Engineer: The target is a DUF2249 domain-containing protein: MASHRSVVDRTDAPTDRQRTVLDVRSLGPPEPLQRTLETLAELPDEDVLVQRNDRAPQFLYPKLEDRGYVYETVETDDEVVTVVWRA

The starting nanobody, numbered sequentially like the target, is: DVQLVESGGGLVQPGGSLRLSCAASGFLSSDDDMGWFRQAPGKEREFIGAILLKDGTAFYAVSVKGRFTISRDNSKNTLYLQMNSLRPEDTAVYYCAAFVFDLESFKLSVYWGQGTLVTVSS

Analyst: Every structure and effect on binding we discuss is predicted by computation, not measured.

Engineer: The first trial changes the binder's F to R at position 59, where the ring rests against target Q58 and F59. What happens?

Analyst: It ranks better and becomes the parent sequence. The arginine lies against target F59 and R55, despite the latter's like charge. Its long stem and flat end may suit this patch, though the contacts don't clearly explain the gain.

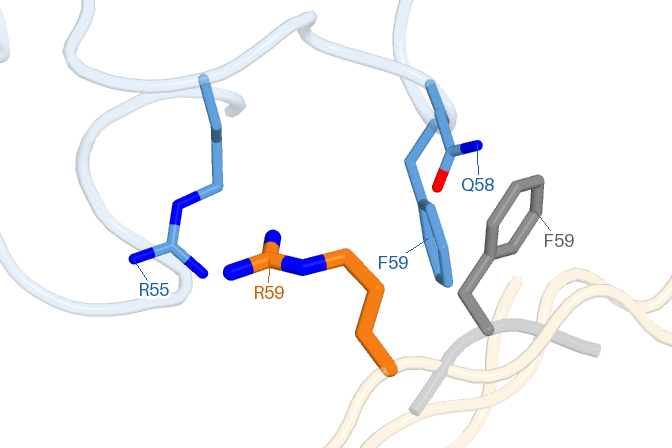
F to R at position 59 beside target R55, Q58 and F59, with the old side chain gray, the new one orange and target residues blue. Dashes in these pictures mark polar contacts in a single prediction; a bond that most other predictions lack is treated as absent in the text.

Engineer: What about R back to F at position 59, with F to P at position 99? The arginine touches target R55 and F59, and binder F99 touches target P30.

Analyst: The pair ranks far worse, with no reliable binding geometry. The starting design already accommodates phenylalanine at 59, so proline is the likely cause, removing a ring and perhaps distorting the base of CDR3.

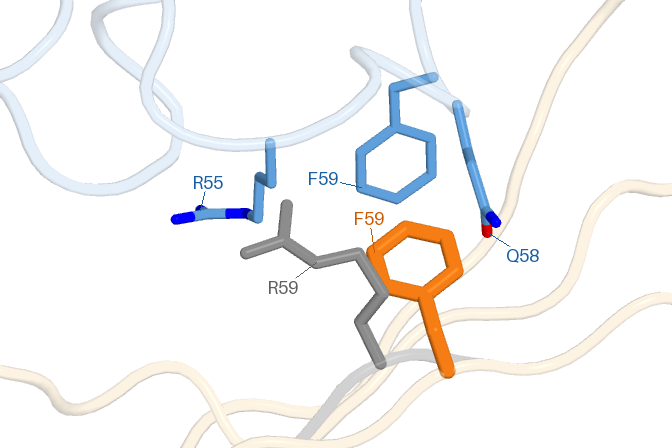
R to F at position 59, near target R55, Q58 and F59.

Engineer: Next come K to R at position 54, T to N at 57, F to W at 101 and L to K at 108. What do the old residues touch?

Analyst: On the target, the lysine meets P62 and D66, the threonine grazes Q58 and F59, the phenylalanine meets L37 and K63, and the leucine covers L33, Q34 and L37. This variant underperforms badly in silico, and no convincing complex emerges. Charge or bulk near the target's leucines may be responsible, but no edit is isolated.

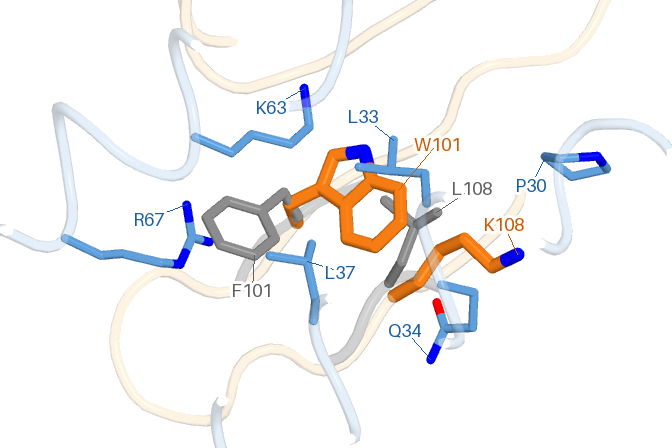
F to W at position 101 and L to K at 108, near target L33, Q34, L37 and K63.

Engineer: How about F to M at position 101 and F to E at 106? The first ring contacts target L37 and K63, the second target L37, L40, A41, R67 and Y69.

Analyst: That ranks worse. The methionine keeps only target L37, and the glutamate hardly reaches the surface. Leaving a largely nonpolar patch uncovered probably contributes.

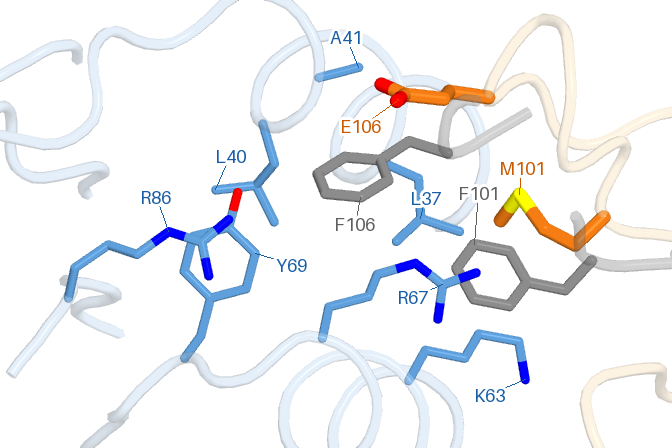
F to M at position 101 and F to E at 106, near target L37, L40, K63 and Y69.

Engineer: And D to I at position 33, L to V at 52, F to W at 106 and L to Y at 108?

Analyst: In the parent sequence, the aspartate touches target F59 and forms a salt bridge with target K63. Binder L52 meets target F59 and P62, while positions 106 and 108 line the helix around target L37. The combination ranks far worse and cannot be placed reliably. Losing the bridge or crowding that helix could explain it.

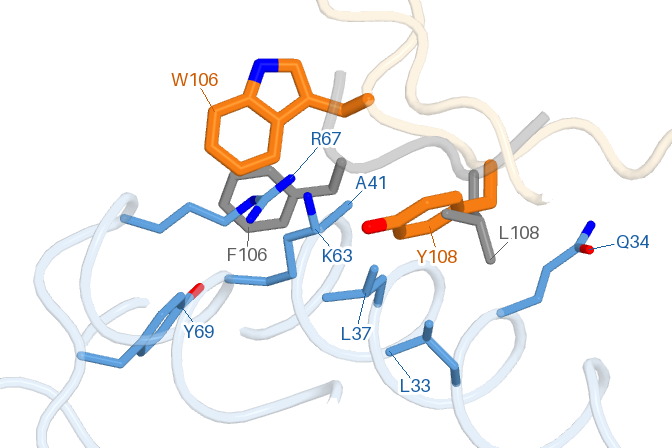
F to W at position 106 and L to Y at 108, near target L33, Q34, L37 and Y69.

Engineer: Take L to M at position 52 and F to Y at 101. The leucine touches target F59 and P62, the phenylalanine target L37 and K63.

Analyst: Together they outperform the parent sequence in silico, and both carry forward. Those contacts persist, and the tyrosine adds target L33. Binder D102 gains a backbone hydrogen bond to target R67, while binder L108 trades target L33 for P30 and loses its hydrogen bond to target Q34. These conservative edits may refine the fit, though neither earns separate credit.

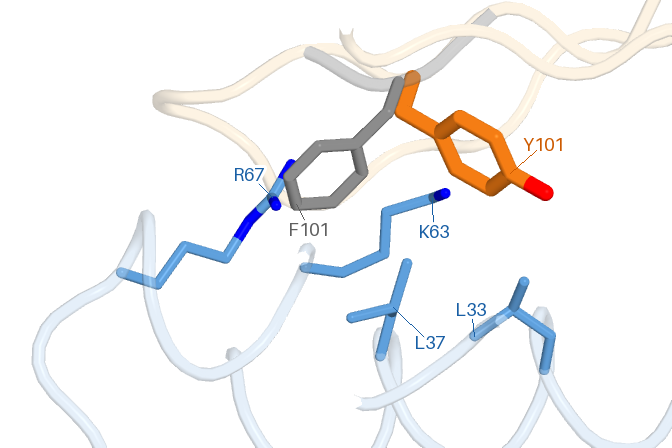
F to Y at position 101, near target L33, L37, K63 and R67.

Engineer: Now K to R at position 54, R to F at 59, Y to F at 101 and L to P at 103?

Analyst: Beforehand, the lysine pairs with target D66, the arginine touches target R55 and F59, the tyrosine meets target L33, L37 and K63, and the leucine meets target D66 and R67. The set ranks better and becomes the parent sequence. Binder R54 rests on target P62, binder P103 touches target R67, and binder L108 regains its hydrogen bond. Proline may steady CDR3, and phenylalanine removes a like charge beside target R55, but the contributions can't be separated.

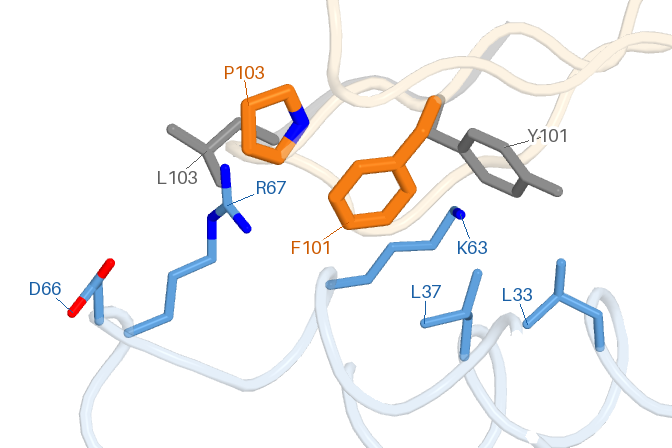
Y to F at position 101 and L to P at 103, near target L37, K63, D66 and R67.

Engineer: What follows from A to M at position 50, M to Q at 52, P to W at 103 and L to V at 108? Between them, the old residues touch target F59, P62, R67, L33 and Q34.

Analyst: A far worse ranking. The glutamine loses target P62 and the shorter valine loses target L33, so reduced nonpolar contact is one plausible cause.

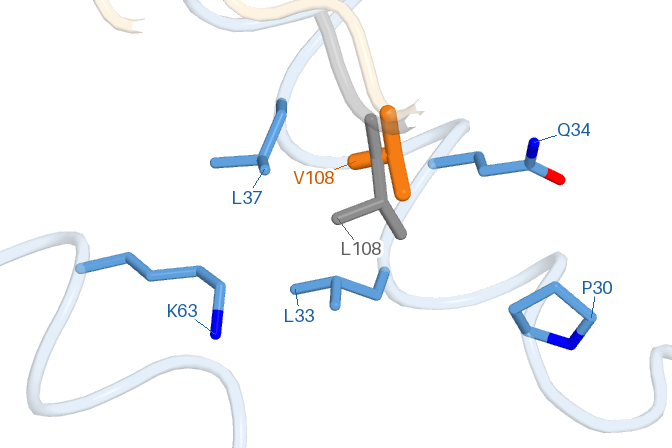
L to V at position 108, near target L33, Q34 and L37.

Engineer: Consider T to V at position 57 and F to M at 106. The threonine only skims target Q58 and F59, while the ring covers target L37, L40, R67 and Y69.

Analyst: It ranks about level, so the parent sequence stays. The valine makes no lasting contact. The methionine keeps target L37, L40 and R67 and swaps Y69 for A41, suggesting that a long, flexible hydrophobe can stand in for the ring.

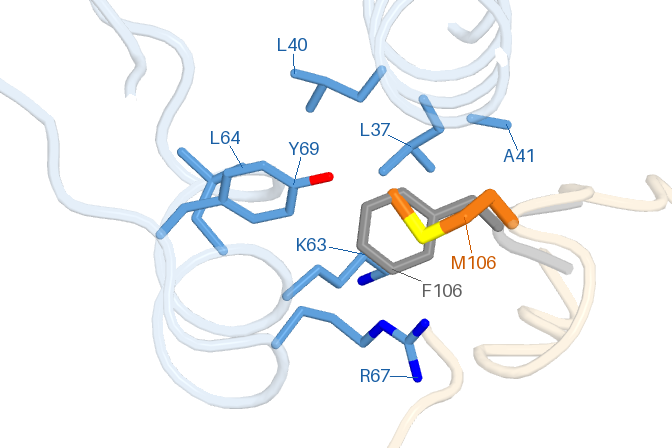
F to M at position 106, near target L37, L40, A41, R67 and Y69.

Engineer: And changing that same ring alone, F to N at position 106?

Analyst: It underperforms by a wide margin in silico. The asparagine hydrogen-bonds to the backbone of target L37 but loses target L40, R67 and Y69. A small polar group apparently cannot replace that broad coverage.

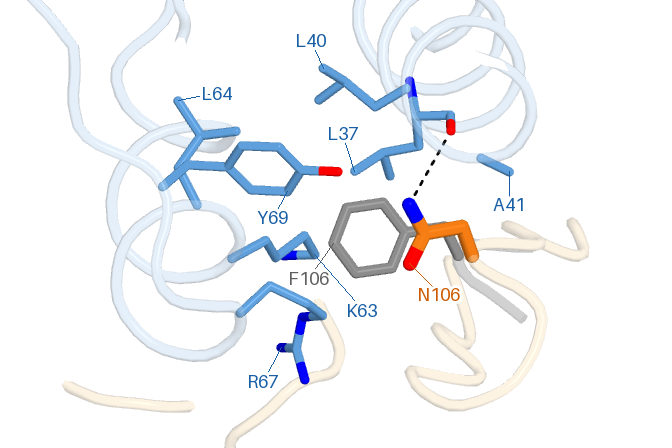
F to N at position 106, near target L37, L40, R67 and Y69.

Engineer: Next are D to L at position 33, P to A at 103, S to M at 105 and L to N at 108. The old residues respectively pair with target K63, touch R67, brush A41, and contact target L33 and Q34.

Analyst: This ranks far worse. The salt bridge to target K63 disappears, and the asparagine makes only faint contact. Either loss could matter, as could a looser loop without proline.

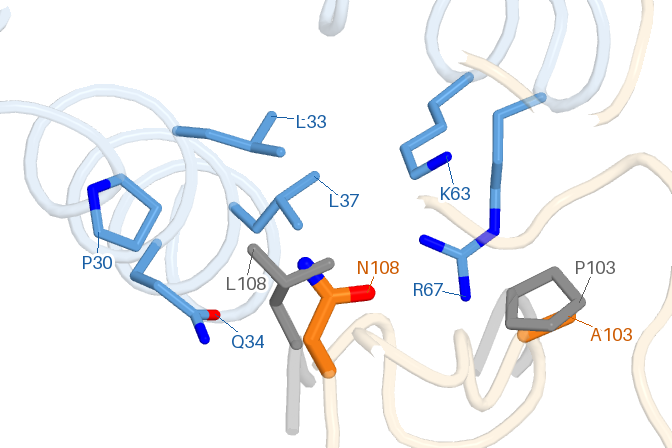
L to N at position 108 and P to A at 103, near target L33, Q34 and R67.

Engineer: What does P to W at position 103 do by itself, given that the proline sits against target R67?

Analyst: It ranks worse. The tryptophan touches target D66 and R67, and binder R54 gains a salt bridge to target D66, but binder D31 loses its bridge to target R67. Loop shape may matter more here than added surface.

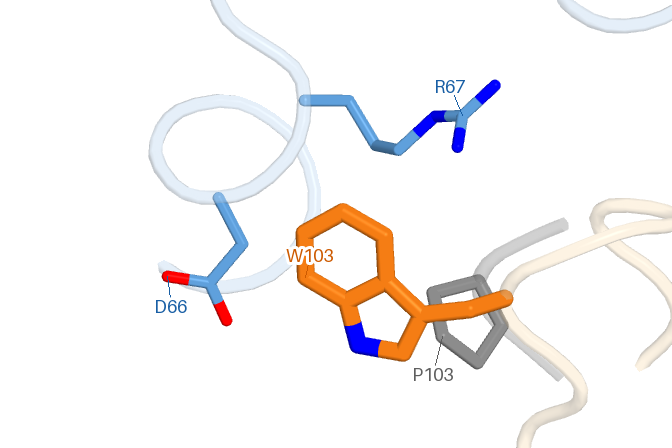
P to W at position 103, near target D66 and R67.

Engineer: Then D to L at position 33, A to L at 50, F to E at 101 and S to I at 105?

Analyst: Originally, the aspartate and alanine touch target F59, the ring meets target L37 and K63, and the serine grazes target A41. In silico, the variant underperforms heavily. The glutamate forms salt bridges with target K63 and R67 but leaves L37, and binder position 33 loses its own bridge. The new charge pairs seemingly fail to offset the combined losses.

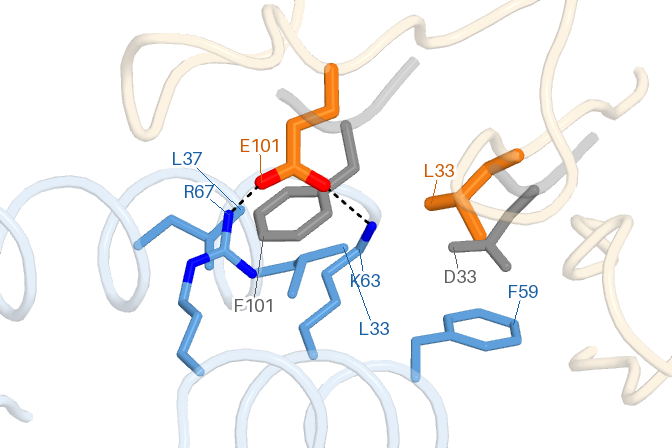
F to E at position 101 and D to L at 33, near target L37, F59, K63 and R67.

Engineer: How do F to W at position 101 and P to Q at 103 fare? The ring contacts target L37 and K63, the proline target R67.

Analyst: They rank far worse. The tryptophan keeps both contacts, but the glutamine scarcely engages, and binder F106 slips off target L37. Extra bulk or lost rigidity may shift CDR3.

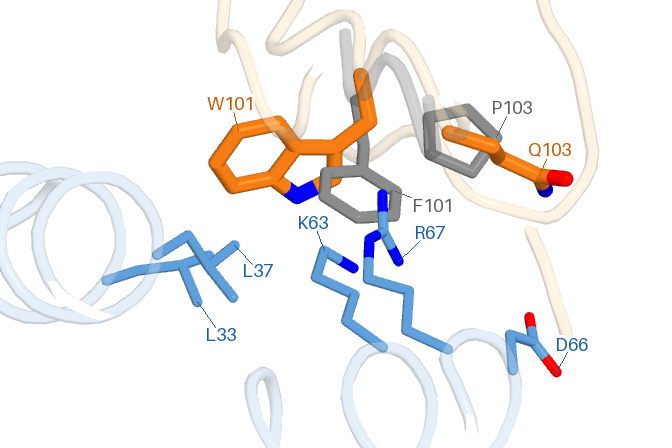
F to W at position 101 and P to Q at 103, near target L37, K63 and R67.

Engineer: What about T to D at position 57, where the threonine just brushes target Q58 and F59?

Analyst: The ranking is essentially unchanged, and the edit isn't kept. The aspartate finds no steady partner, which fits a position on the rim of the interface.

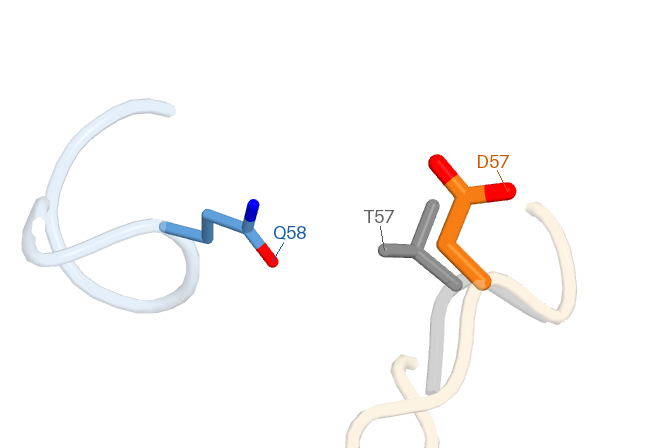
T to D at position 57, near target Q58.

Engineer: Another trial combines D to L at position 33, T to M at 57, P to H at 103 and L to S at 108. The old residues respectively pair with target K63, skim Q58, touch R67, and contact target L33 and Q34.

Analyst: It ranks far below the parent sequence. The methionine gains contact with target Q58 and F59, and the serine hydrogen-bonds to target Q34. Losing the aspartate's salt bridge and the leucine's nonpolar contact may outweigh both.

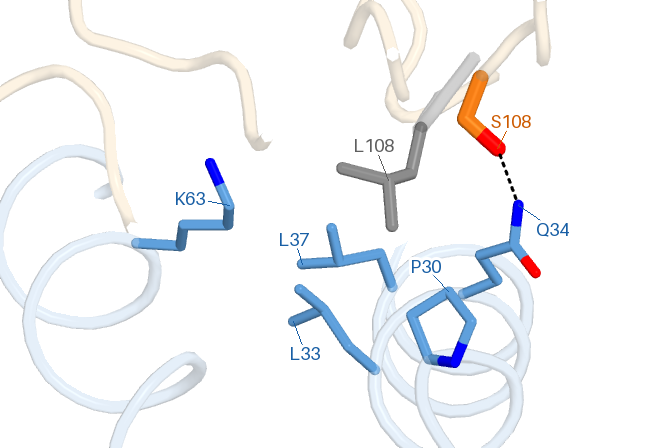
L to S at position 108, near target L33, Q34 and L37.

Engineer: And R to N at position 54 with F to L at 106? The arginine rests on target P62, the ring on target L37, L40, R67 and Y69.

Analyst: The pair underperforms sharply in silico. The asparagine hardly reaches target P62, and the leucine contacts only target A41 and R67. Position 106 may need reach as well as hydrophobicity, though either edit could be responsible.

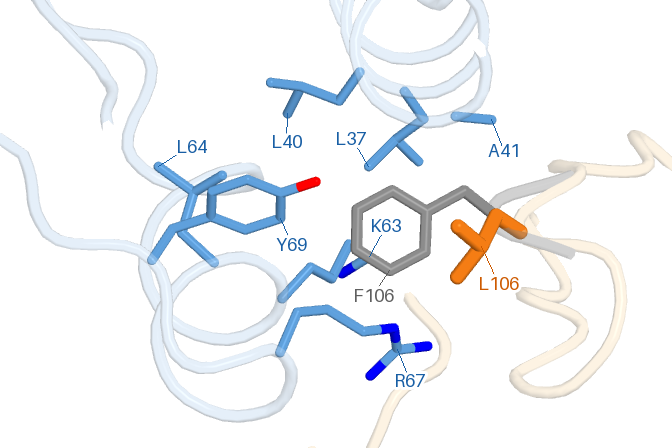
F to L at position 106, near target L37, L40, A41 and R67.

Engineer: What of D to T at position 33, A to M at 50, R to Y at 54 and F to D at 106? The first three old residues cover target F59, P62 and K63, and the ring covers the patch around target L40.

Analyst: That ranks far worse, without a dependable predicted complex. Removing a salt bridge and placing a carboxylate against leucines are both plausible causes.

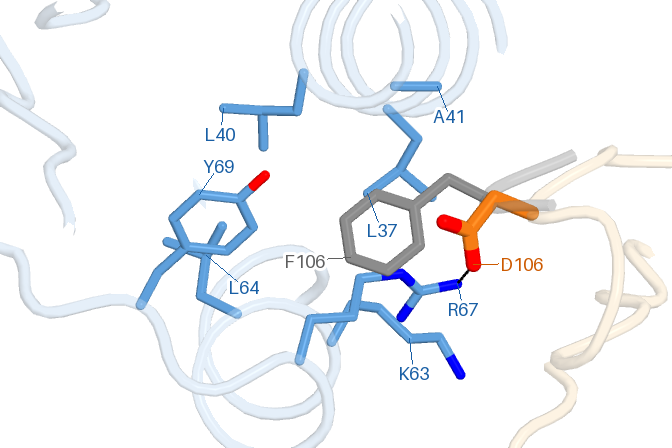
F to D at position 106, near target L37, L40, R67 and Y69.

Engineer: Which design ranks best overall?

Analyst: The one from the seventh trial, which ranks far better than the start. Its net edits are L to M at position 52, K to R at 54 and L to P at 103: DVQLVESGGGLVQPGGSLRLSCAASGFLSSDDDMGWFRQAPGKEREFIGAIMLRDGTAFYAVSVKGRFTISRDNSKNTLYLQMNSLRPEDTAVYYCAAFVFDPESFKLSVYWGQGTLVTVSS

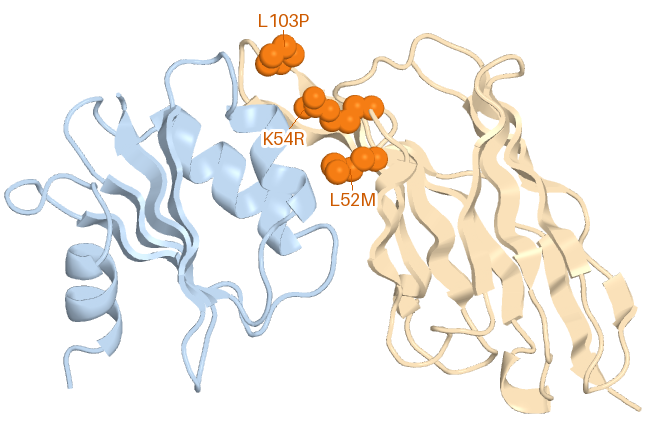
The whole final complex, with the target pale blue, the binder pale orange and side chains that differ from the start as orange spheres.

Engineer: So what does this target want from a binder?

Analyst: The predictions favor a hydrophobic CDR3 face against the target's helices. That means phenylalanine or tyrosine at 101 against target L37 and K63, phenylalanine or perhaps methionine at 106 reaching target L37 and L40, and leucine at 108 beside target L33 and Q34. They also favor proline at 103 against target R67 and phenylalanine at 99 over target P30.

Elsewhere in the best model, binder D31 and D33 pair with target R67 and K63, and framework F37 and F47 cover target P29. Binder A50, M52, R54 and F59 surround target F59 and P62, while position 57 appears tolerant.

The predictions argue against short polar or acidic residues at 106, tryptophan at 103 and proline at 99. Replacing binder D33 or L108, enlarging A50, or putting tryptophan or glutamate at 101 also looks unfavorable, though that evidence comes only from combined edits.